# Changing a minibinder against a GntR family regulator

A tyrosine at the end of a helix stands out at this site, offering a binder both an aromatic ring and an accessible backbone. It belongs to the target, a GntR family transcriptional regulator from Lactobacillales.

Target sequence: MPLKYKKVAFEISRQIASGEYTSKLPSEAELVEKYQTSRNTIRNAMNALFEQGLIKRVQGSGYFVNTPLHSEGYLMNIAGKNGLGGLGKKRSITSKVLELEIIPAGAEVAARLECQPEDPVYYVSRLRFSGTELISLEHAYYLKQQVPYLTKEICEGSIFDFIVENYAIELTNADEYVSVYSLGEAESKESGQPIGTPTLRIEEINCIKNEHPFNYSNAYYFQKGLTVYMHINNSLA

The starting design is a 77-residue minibinder with three helices: MSKKERDKERQEELKQELKEILEDYENASDEEKEEYKKEFKDTYRELLKVVNDNLGLKVDDEEIDEIAEMYAKVIMK

Here is the predicted structure of the unmutated complex.
């Protein structure tokens, strides 16, 4: 049988993102009836949403859409970013593509992608905006063997949504690295921000099945007041 | 139904077929696994052709074959 709980979790995550659910979710019994499935399937779906920080359980009251500290500001839910979804204010994000090229990976990117330096990658450089506000500068690399076609038009939207939707790729895990970084000369030229501008730098290595890396992304975030949120399960069971 | 709608529907059908093939592969005997790998590659080639057609991209059949072969190697041990 397909992993039915993942389908249920995904549908609920879309309903949270669309605003259909903003506070209390339907009860387990209501969800069992709605999705015509087992209680175990619903519990597994809710656990998946909980593990990615999209919902919380309030004992005696049920399941609720999560509203962590700083959620009225710029909040990035890093665990749900490429999975079941984000949290916080919905923003219309636009992208300006600075570069889109097929290049050899080179030594550094090849080490990150566990490939050969001569292997072709798409290199994409983008500025991301919310309205007129510059949000980030991103340098992203995609192994061409897993991501065979990208265009400027695709890169003006969500590249990950395109890849998942069109290439039948299942994202599995990622390593996320968050650091403080003062802009250097190259990033300053690309972004129009002064050299030395403090940023939150987020690097990401994304994998598909069998822990095979296919994407390395290096992004510099300029938003004052940006909060990176993560839900961490310290349970040993 | 417009061409775009037909291509999108076909794309979803192929994606579903790929999931089913992969599921069957995971439960298959060693003898059956080679047949499922072939079926996966054939289905993935068709998906790429539909995606190319939908996007107006031109990529030759040899490149499509190579991509499908390499993707199958990554996800089907």
């Amino acid at each position: 049988m397909p992993l039915k709980y993942k389908k249920v979790a995904f549908e609920i995550s879309r309903q949270i993102a669309s605003g259909e659910y903003t506070s209390k979710l339907p009860s387990e019994a209501e969800l069992v009836e709605k999705y015509q499935t087992s209680r175990n399937t619903i519990r597994n779906a809710m656990n998946a949403l909980f593990e990615q920080g999209l919902i919380k359980r309030v004992q005696g009251s049920g399941y609720f859409v999560n509203t962590p500290l700083h959620s009225e500001g710029y909040l990035m839910n890093i665990a749900g970013k490429n999975g079941l979804g984000g949290l916080g204010k919905k923003r219309s994000i636009t992208s300006k593509v600075l570069e889109l090229e097929i290049i050899p990976a080179g030594a550094e990117v090849a080490a990150r992608l566990e490939c050969q330096p001569e292997d072709p990658v798409y290199y994409v450089s983008r500025l991301r905006f919310s309205g007129t506000e510059l949000i980030s500068l991103e340098h992203a690399y995609y192994l061409k063997q897993q991501v065979p076609y990208l265009t400027k038009e695709i890169c003006e939207g969500s590249i990950f949504d395109f890849i998942v939707e069109n290439y039948a790729i299942e994202l599995t895990n990622a390593d996320e690295y968050v650091s403080v970084y003062s802009l250097g000369e190259a990033e300053s030229k690309e972004s129009g921000q002064p050299i030395g501008t403090p940023t939150l730098r987020i690097e990401e290595i994304n994998c598909i099945k069998n822990e095979h890396p296919f994407n390395y992304s290096n992004a510099y975030y300029f938003q004052k007041g940006l909060t990176v949120y993560m839900h961490i399960n310290n349970s040993l069971a | 139904m417009s061409k775009k709608e037909r291509d999108k529907e076909r794309q979803e059908e192929l994606k579903q077929e790929l999931k089913e093939i992969l599921e069957d592969y995971e439960n298959a005997s060693d003898e059956e696994k080679e047949e499922y790998k072939k079926e996966f590659k054939d289905t993935y080639r068709e998906l790429l052709k539909v995606v190319n057609d939908n996007l107006g991209l031109k990529v030759d059949d040899e490149e499509i074959d190579e991509i499908a072969e390499m993707y199958a190697k990554v996800i089907m041990k």

All structures and binding outcomes here are computed by a model, and none has been measured. Each mutant is built on the current lead, initially the starting design, and compared with it.

## L22S

What happens when binder L22, which grazes target K209 from helix 1, becomes serine?

Predicted binding is essentially unchanged, and the change is not kept. S22 also only brushes K209, so there is probably little contact to lose.

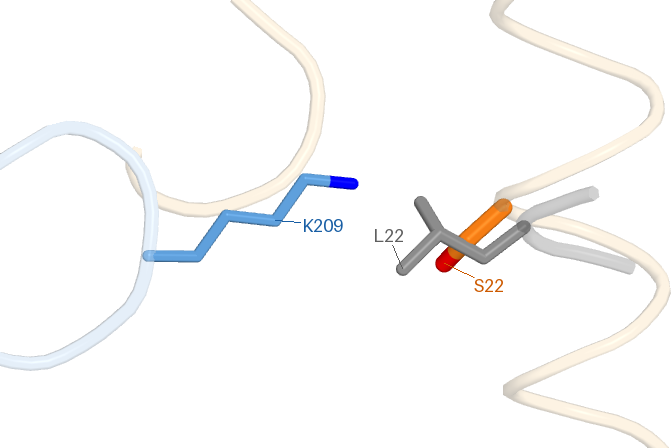
L22S beside target K209, with the old side chain gray, the new one orange and target residues blue. Dashes in these pictures mark polar contacts in a single prediction; the discussion ignores those that don't recur across predictions.

## Y44F

Binder Y44, in helix 2, rests against target Y167 and hydrogen-bonds to its backbone. What does removing the Y44 hydroxyl do?

The mutant scores far below the current lead and cannot be placed reliably on the target. Phenylalanine keeps the ring, which suggests that the hydrogen bond is important here.

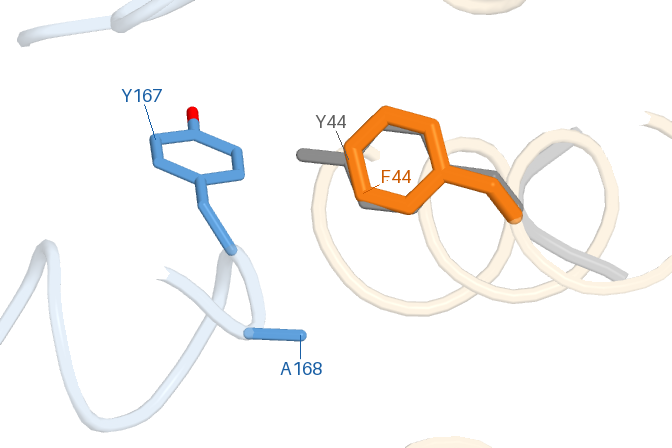
Y44F laid onto the earlier design's pose, near target Y167 and A168.

## L48Y

Binder L48, a turn further along, also lies against target Y167. How does tyrosine fare there?

Predicted binding is greatly reduced, and no dependable arrangement of the complex emerges. The longer, polar-tipped side chain may not fit the space that leucine fills.

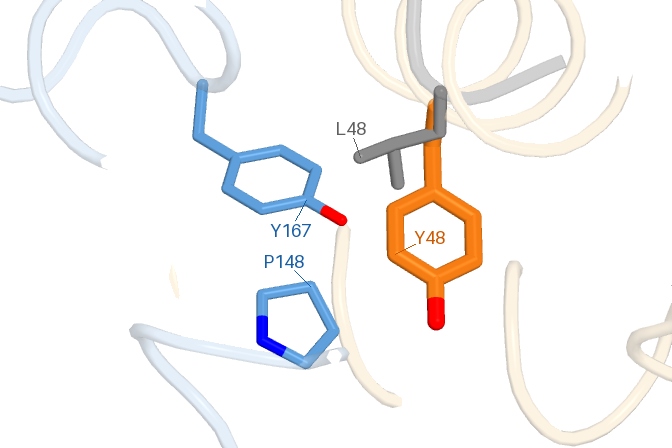
L48Y with target P148 and Y167.

## M70R

What if binder M70, which leans on target Q145 from helix 3, becomes arginine?

The mutant scores about level with the current lead and is set aside. R70 still meets Q145, so either long, flexible side chain seems to serve.

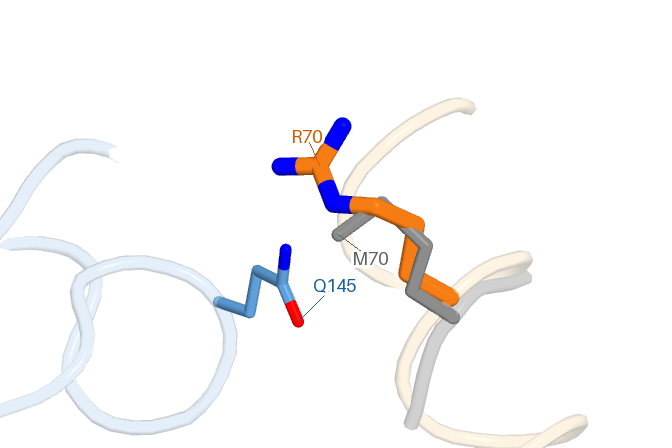
M70R next to target Q145.

## Y71R

Binder Y71, in helix 3, contacts target I169 and I208 and hydrogen-bonds to the A168 backbone. What does arginine do in its place?

Predicted binding is improved, and this mutant becomes the current lead. R71 gives up I208, keeps the A168 bond and the I169 contact, and adds a hydrogen bond to target Q146. Arginine's reach and multiple donor groups probably suit the polar atoms of these loops.

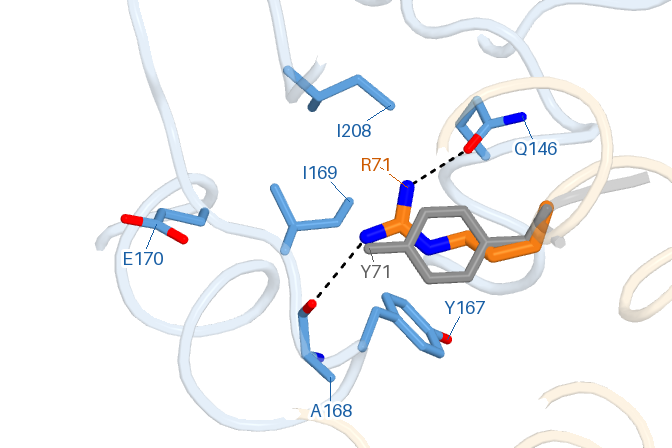
Y71R among target Q146, A168, I169 and I208.

## K15H + Q16I + L48F

In helix 1, binder K15 hydrogen-bonds to the backbone of target E165 and touches A168, while binder Q16 skims target M1. What follows when both change along with binder L48, the neighbour of target Y167?

The mutant scores below the current lead. H15 touches E165 and A168 without the hydrogen bond, and I16 makes no lasting contact. F48 spreads across target P148, Y149 and Y167, and binder K8 loses a salt bridge to E165. These polar losses may contribute, but other hydrogen bonds appear and no single change can be blamed.

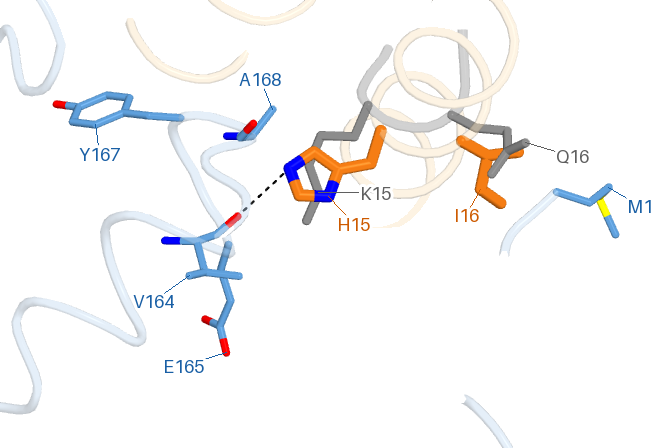
K15H + Q16I near target M1, E165 and A168.

## N52L

Binder N52, in helix 2, sits against target Y149. How does leucine compare?

It scores above the current lead, so N52L is carried forward with Y71R. L52 meets the same tyrosine, and binder E63 gains a hydrogen bond to it. A nonpolar side chain of similar size is plausibly a better partner for the ring.

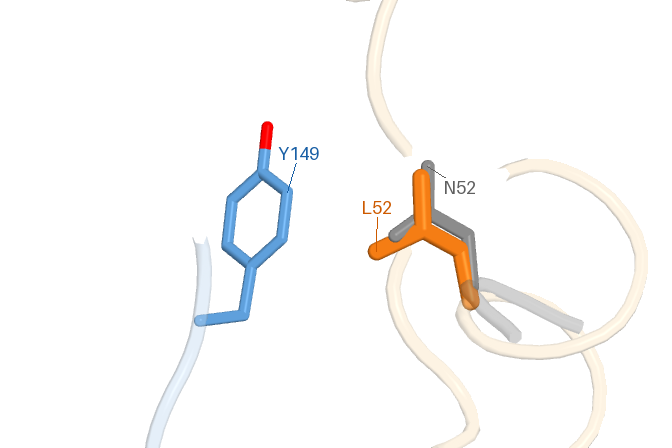
N52L against target Y149.

## V51I + E63R + R71W

Binder V51, in helix 2, contacts target N166 and Y167. In helix 3, binder E63 bonds to target Y149, and binder R71 to target Q146 and A168. What comes of replacing all three?

Predicted binding is sharply reduced, leaving the binder's placement uncertain. Tryptophan cannot reproduce arginine's hydrogen bonding and E63R reverses a charge, so either could be responsible, as could the extra bulk of I51.

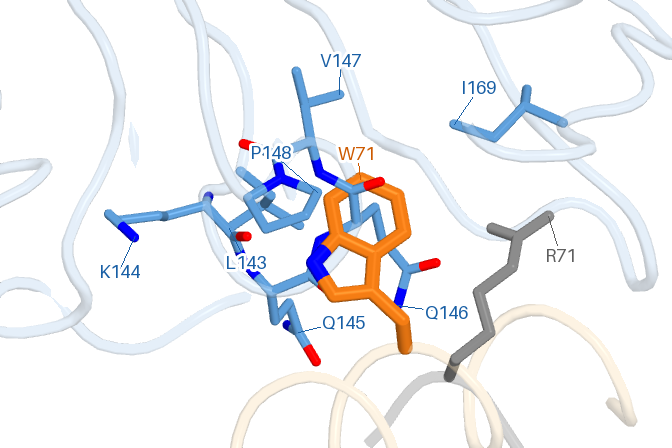
R71W, with the mutant laid onto the earlier design's pose, near target Q146, P148 and I169.

## V59P

Binder V59 touches target Y149 from the loop before helix 3. What is the effect of proline?

Predicted binding stays about the same, and valine remains. P59 has no stable target contact, and binder L57 and I67 also come away from Y149. These contacts appear dispensable, perhaps because binder L52 and E63 still engage that tyrosine.

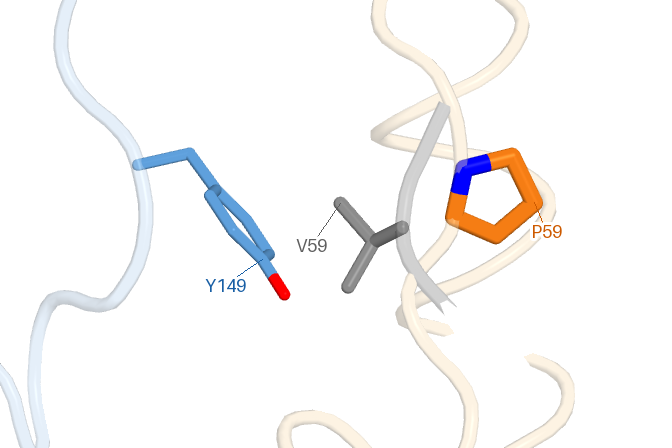
V59P near target Y149.

## I75G

Late in helix 3, binder I75 lies along target K209, and its backbone bonds to N210. What if its side chain is removed?

The mutant scores far below the current lead. G75 hardly reaches N210, and hydrogen bonds from binder V74 to N210 and from binder Y44 to target Y167 disappear. Glycine probably both removes packing and loosens the helix end.

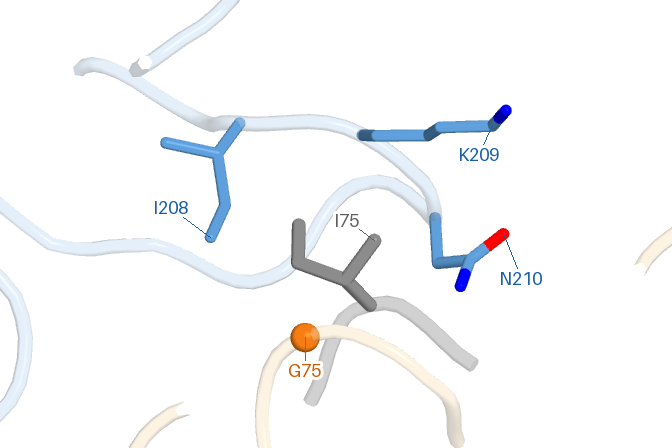
I75G with target I208, K209 and N210.

## K77R

The binder's terminal K77 makes only glancing contact with target N210. Does arginine behave differently?

Predicted binding is effectively unchanged, so lysine stays. R77 is just as peripheral and carries the same charge, which likely explains the result, although binder K8 regains its salt bridge to target E165.

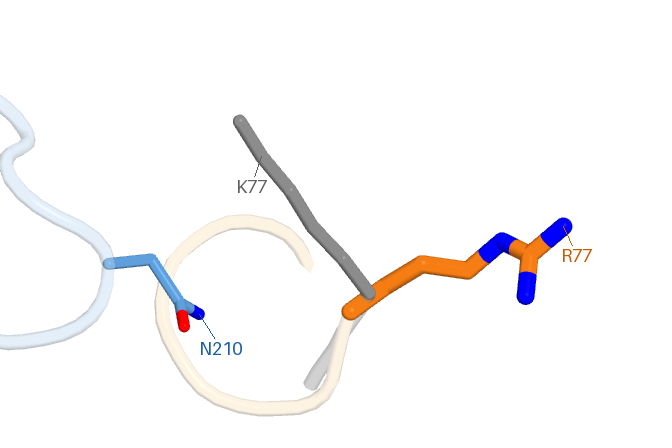
K77R beside target N210.

## L18F

Binder L18, in helix 1, just reaches target A168. How does a larger, aromatic residue do?

Predicted binding is reduced. F18 sits more fully against A168, so the contacts do not explain the drop. Crowding within the binder is one possibility.

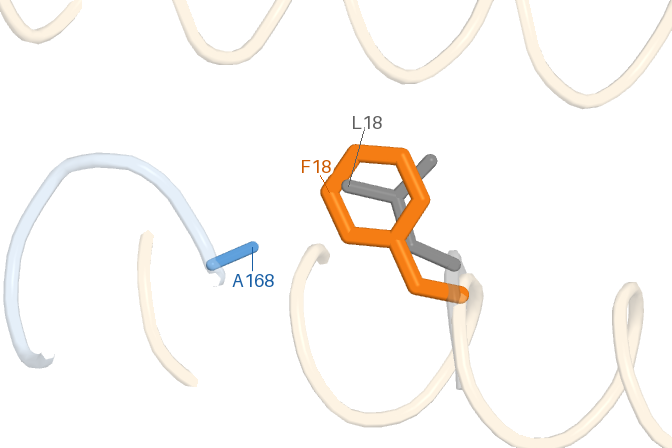
L18F next to target A168.

## V74E

Binder V74, in helix 3, rests on target H212 and bonds through its backbone to N210. What does glutamate bring?

This mutant scores far below the current lead. E74 hydrogen-bonds to target Q146 instead, while binder I75 loses its hold on target K209 and N210. The charged group seems to displace the helix end from a patch suited to nonpolar side chains.

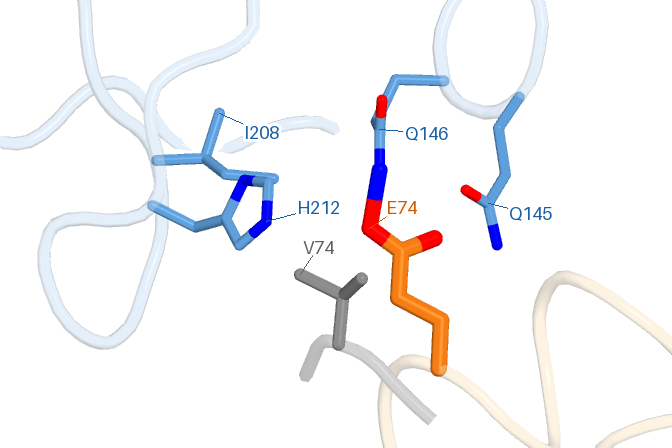
V74E among target Q145, Q146, I208 and H212.

## E26D

Binder E26, in helix 1, forms a salt bridge with target K209. Does the length of the acid matter?

The two versions score about equally, and E26 is retained. D26 makes the same bridge, presumably because the flexible lysine can adjust.

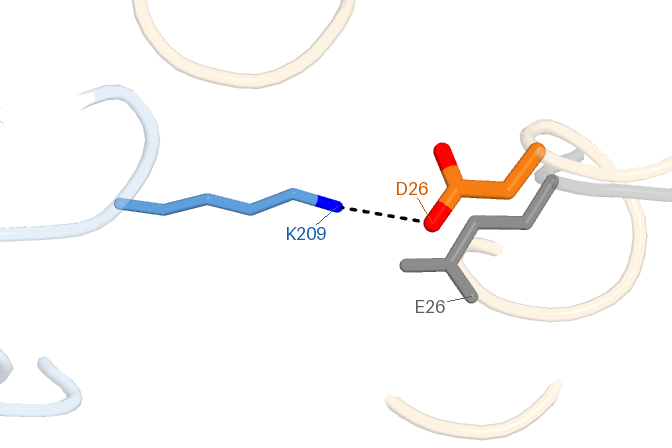
E26D with target K209.

## L47Y

From helix 2, binder L47 lightly brushes target N166, Y167 and A168. What happens with tyrosine?

The mutant scores below the current lead. Y47 presses on these residues and hydrogen-bonds to the backbone of target E165 and N166, while binder L55 loses target I154. The added contacts do not account for the outcome, though the ring may shift helix 2.

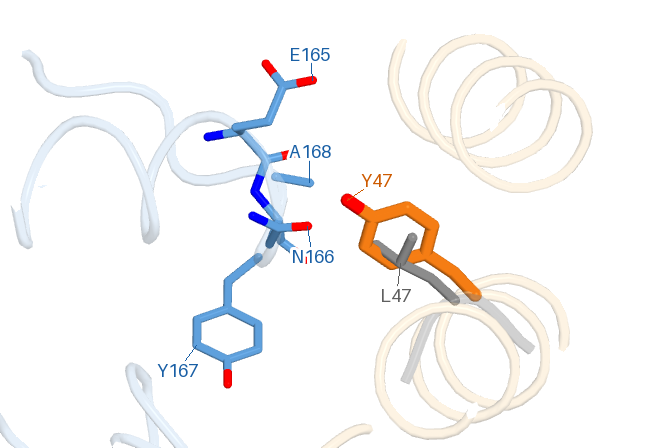
L47Y alongside target E165, N166, Y167 and A168.

## F40Y + L57I + I67F

Binder F40, in helix 2, has no persistent target contact. Binder L57, in the following loop, touches target Y149, and binder I67, in helix 3, touches target P148 and Y149. What results from changing them together?

Predicted binding is improved, and all three changes enter the current lead. Y40 stays off the target, I57 keeps Y149, and F67 now lies on Q145 and P148. Binder L22 also settles against target K209. Aromatic rings often pack well on proline, but the contribution of F67 is not isolated.

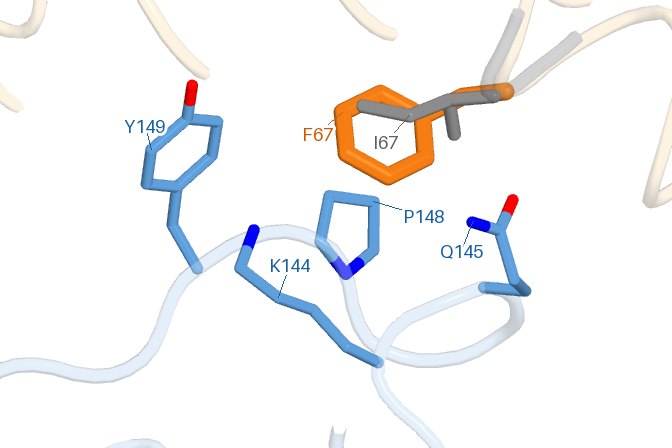
I67F near target Q145, P148 and Y149.

## K15R

Binder K15 contacts target E165 and hydrogen-bonds to its backbone. How does arginine perform there?

Predicted binding is about unchanged, and the current lead stands. R15 preserves the bond and also touches target A168. Binder Y44 loses its bond to target Y167 while the binder M70 backbone gains one to target Q146, a trade that may balance out.

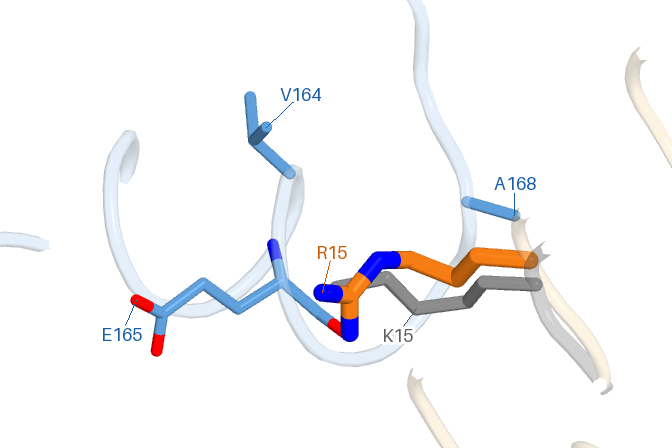
K15R with target V164, E165 and A168.

## What this target wants from a binder

The best design carries F40Y + N52L + L57I + I67F + Y71R. It scores far above the starting design, and its interface is predicted with confidence.

Final sequence: MSKKERDKERQEELKQELKEILEDYENASDEEKEEYKKEYKDTYRELLKVVLDNLGIKVDDEEIDEFAEMRAKVIMK

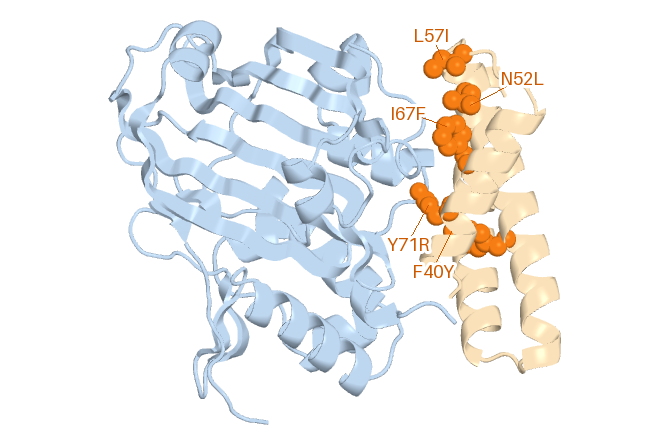
The final complex, with the target pale blue, the binder pale orange and side chains that differ from the start as orange spheres.

The predictions favor hydrogen-bond donors facing the target backbone from E165 to A168. The binder supplies lysine or arginine at 15, tyrosine at 44, and arginine at 71, which also reaches target Q146. The Y44 bond lapses harmlessly in the K15R mutant, so it may not be the whole reason tyrosine is preferred.

Around these donors, the predictions favor nonpolar packing: binder L48 on target Y167, binder L52 on target Y149, and binder V74 and I75 on target I208, K209 and H212. Binder F67 on target P148 is supported only as part of a combined change. Binder positions 22, 26, 59, 70 and 77 tolerate the replacements tried.

The changes to avoid on the binder are phenylalanine at 18 or 44, tyrosine at 47 or 48, glutamate at 74 and glycine at 75. As L18F and L47Y show, a larger side chain can touch more of the target while predicted binding is reduced.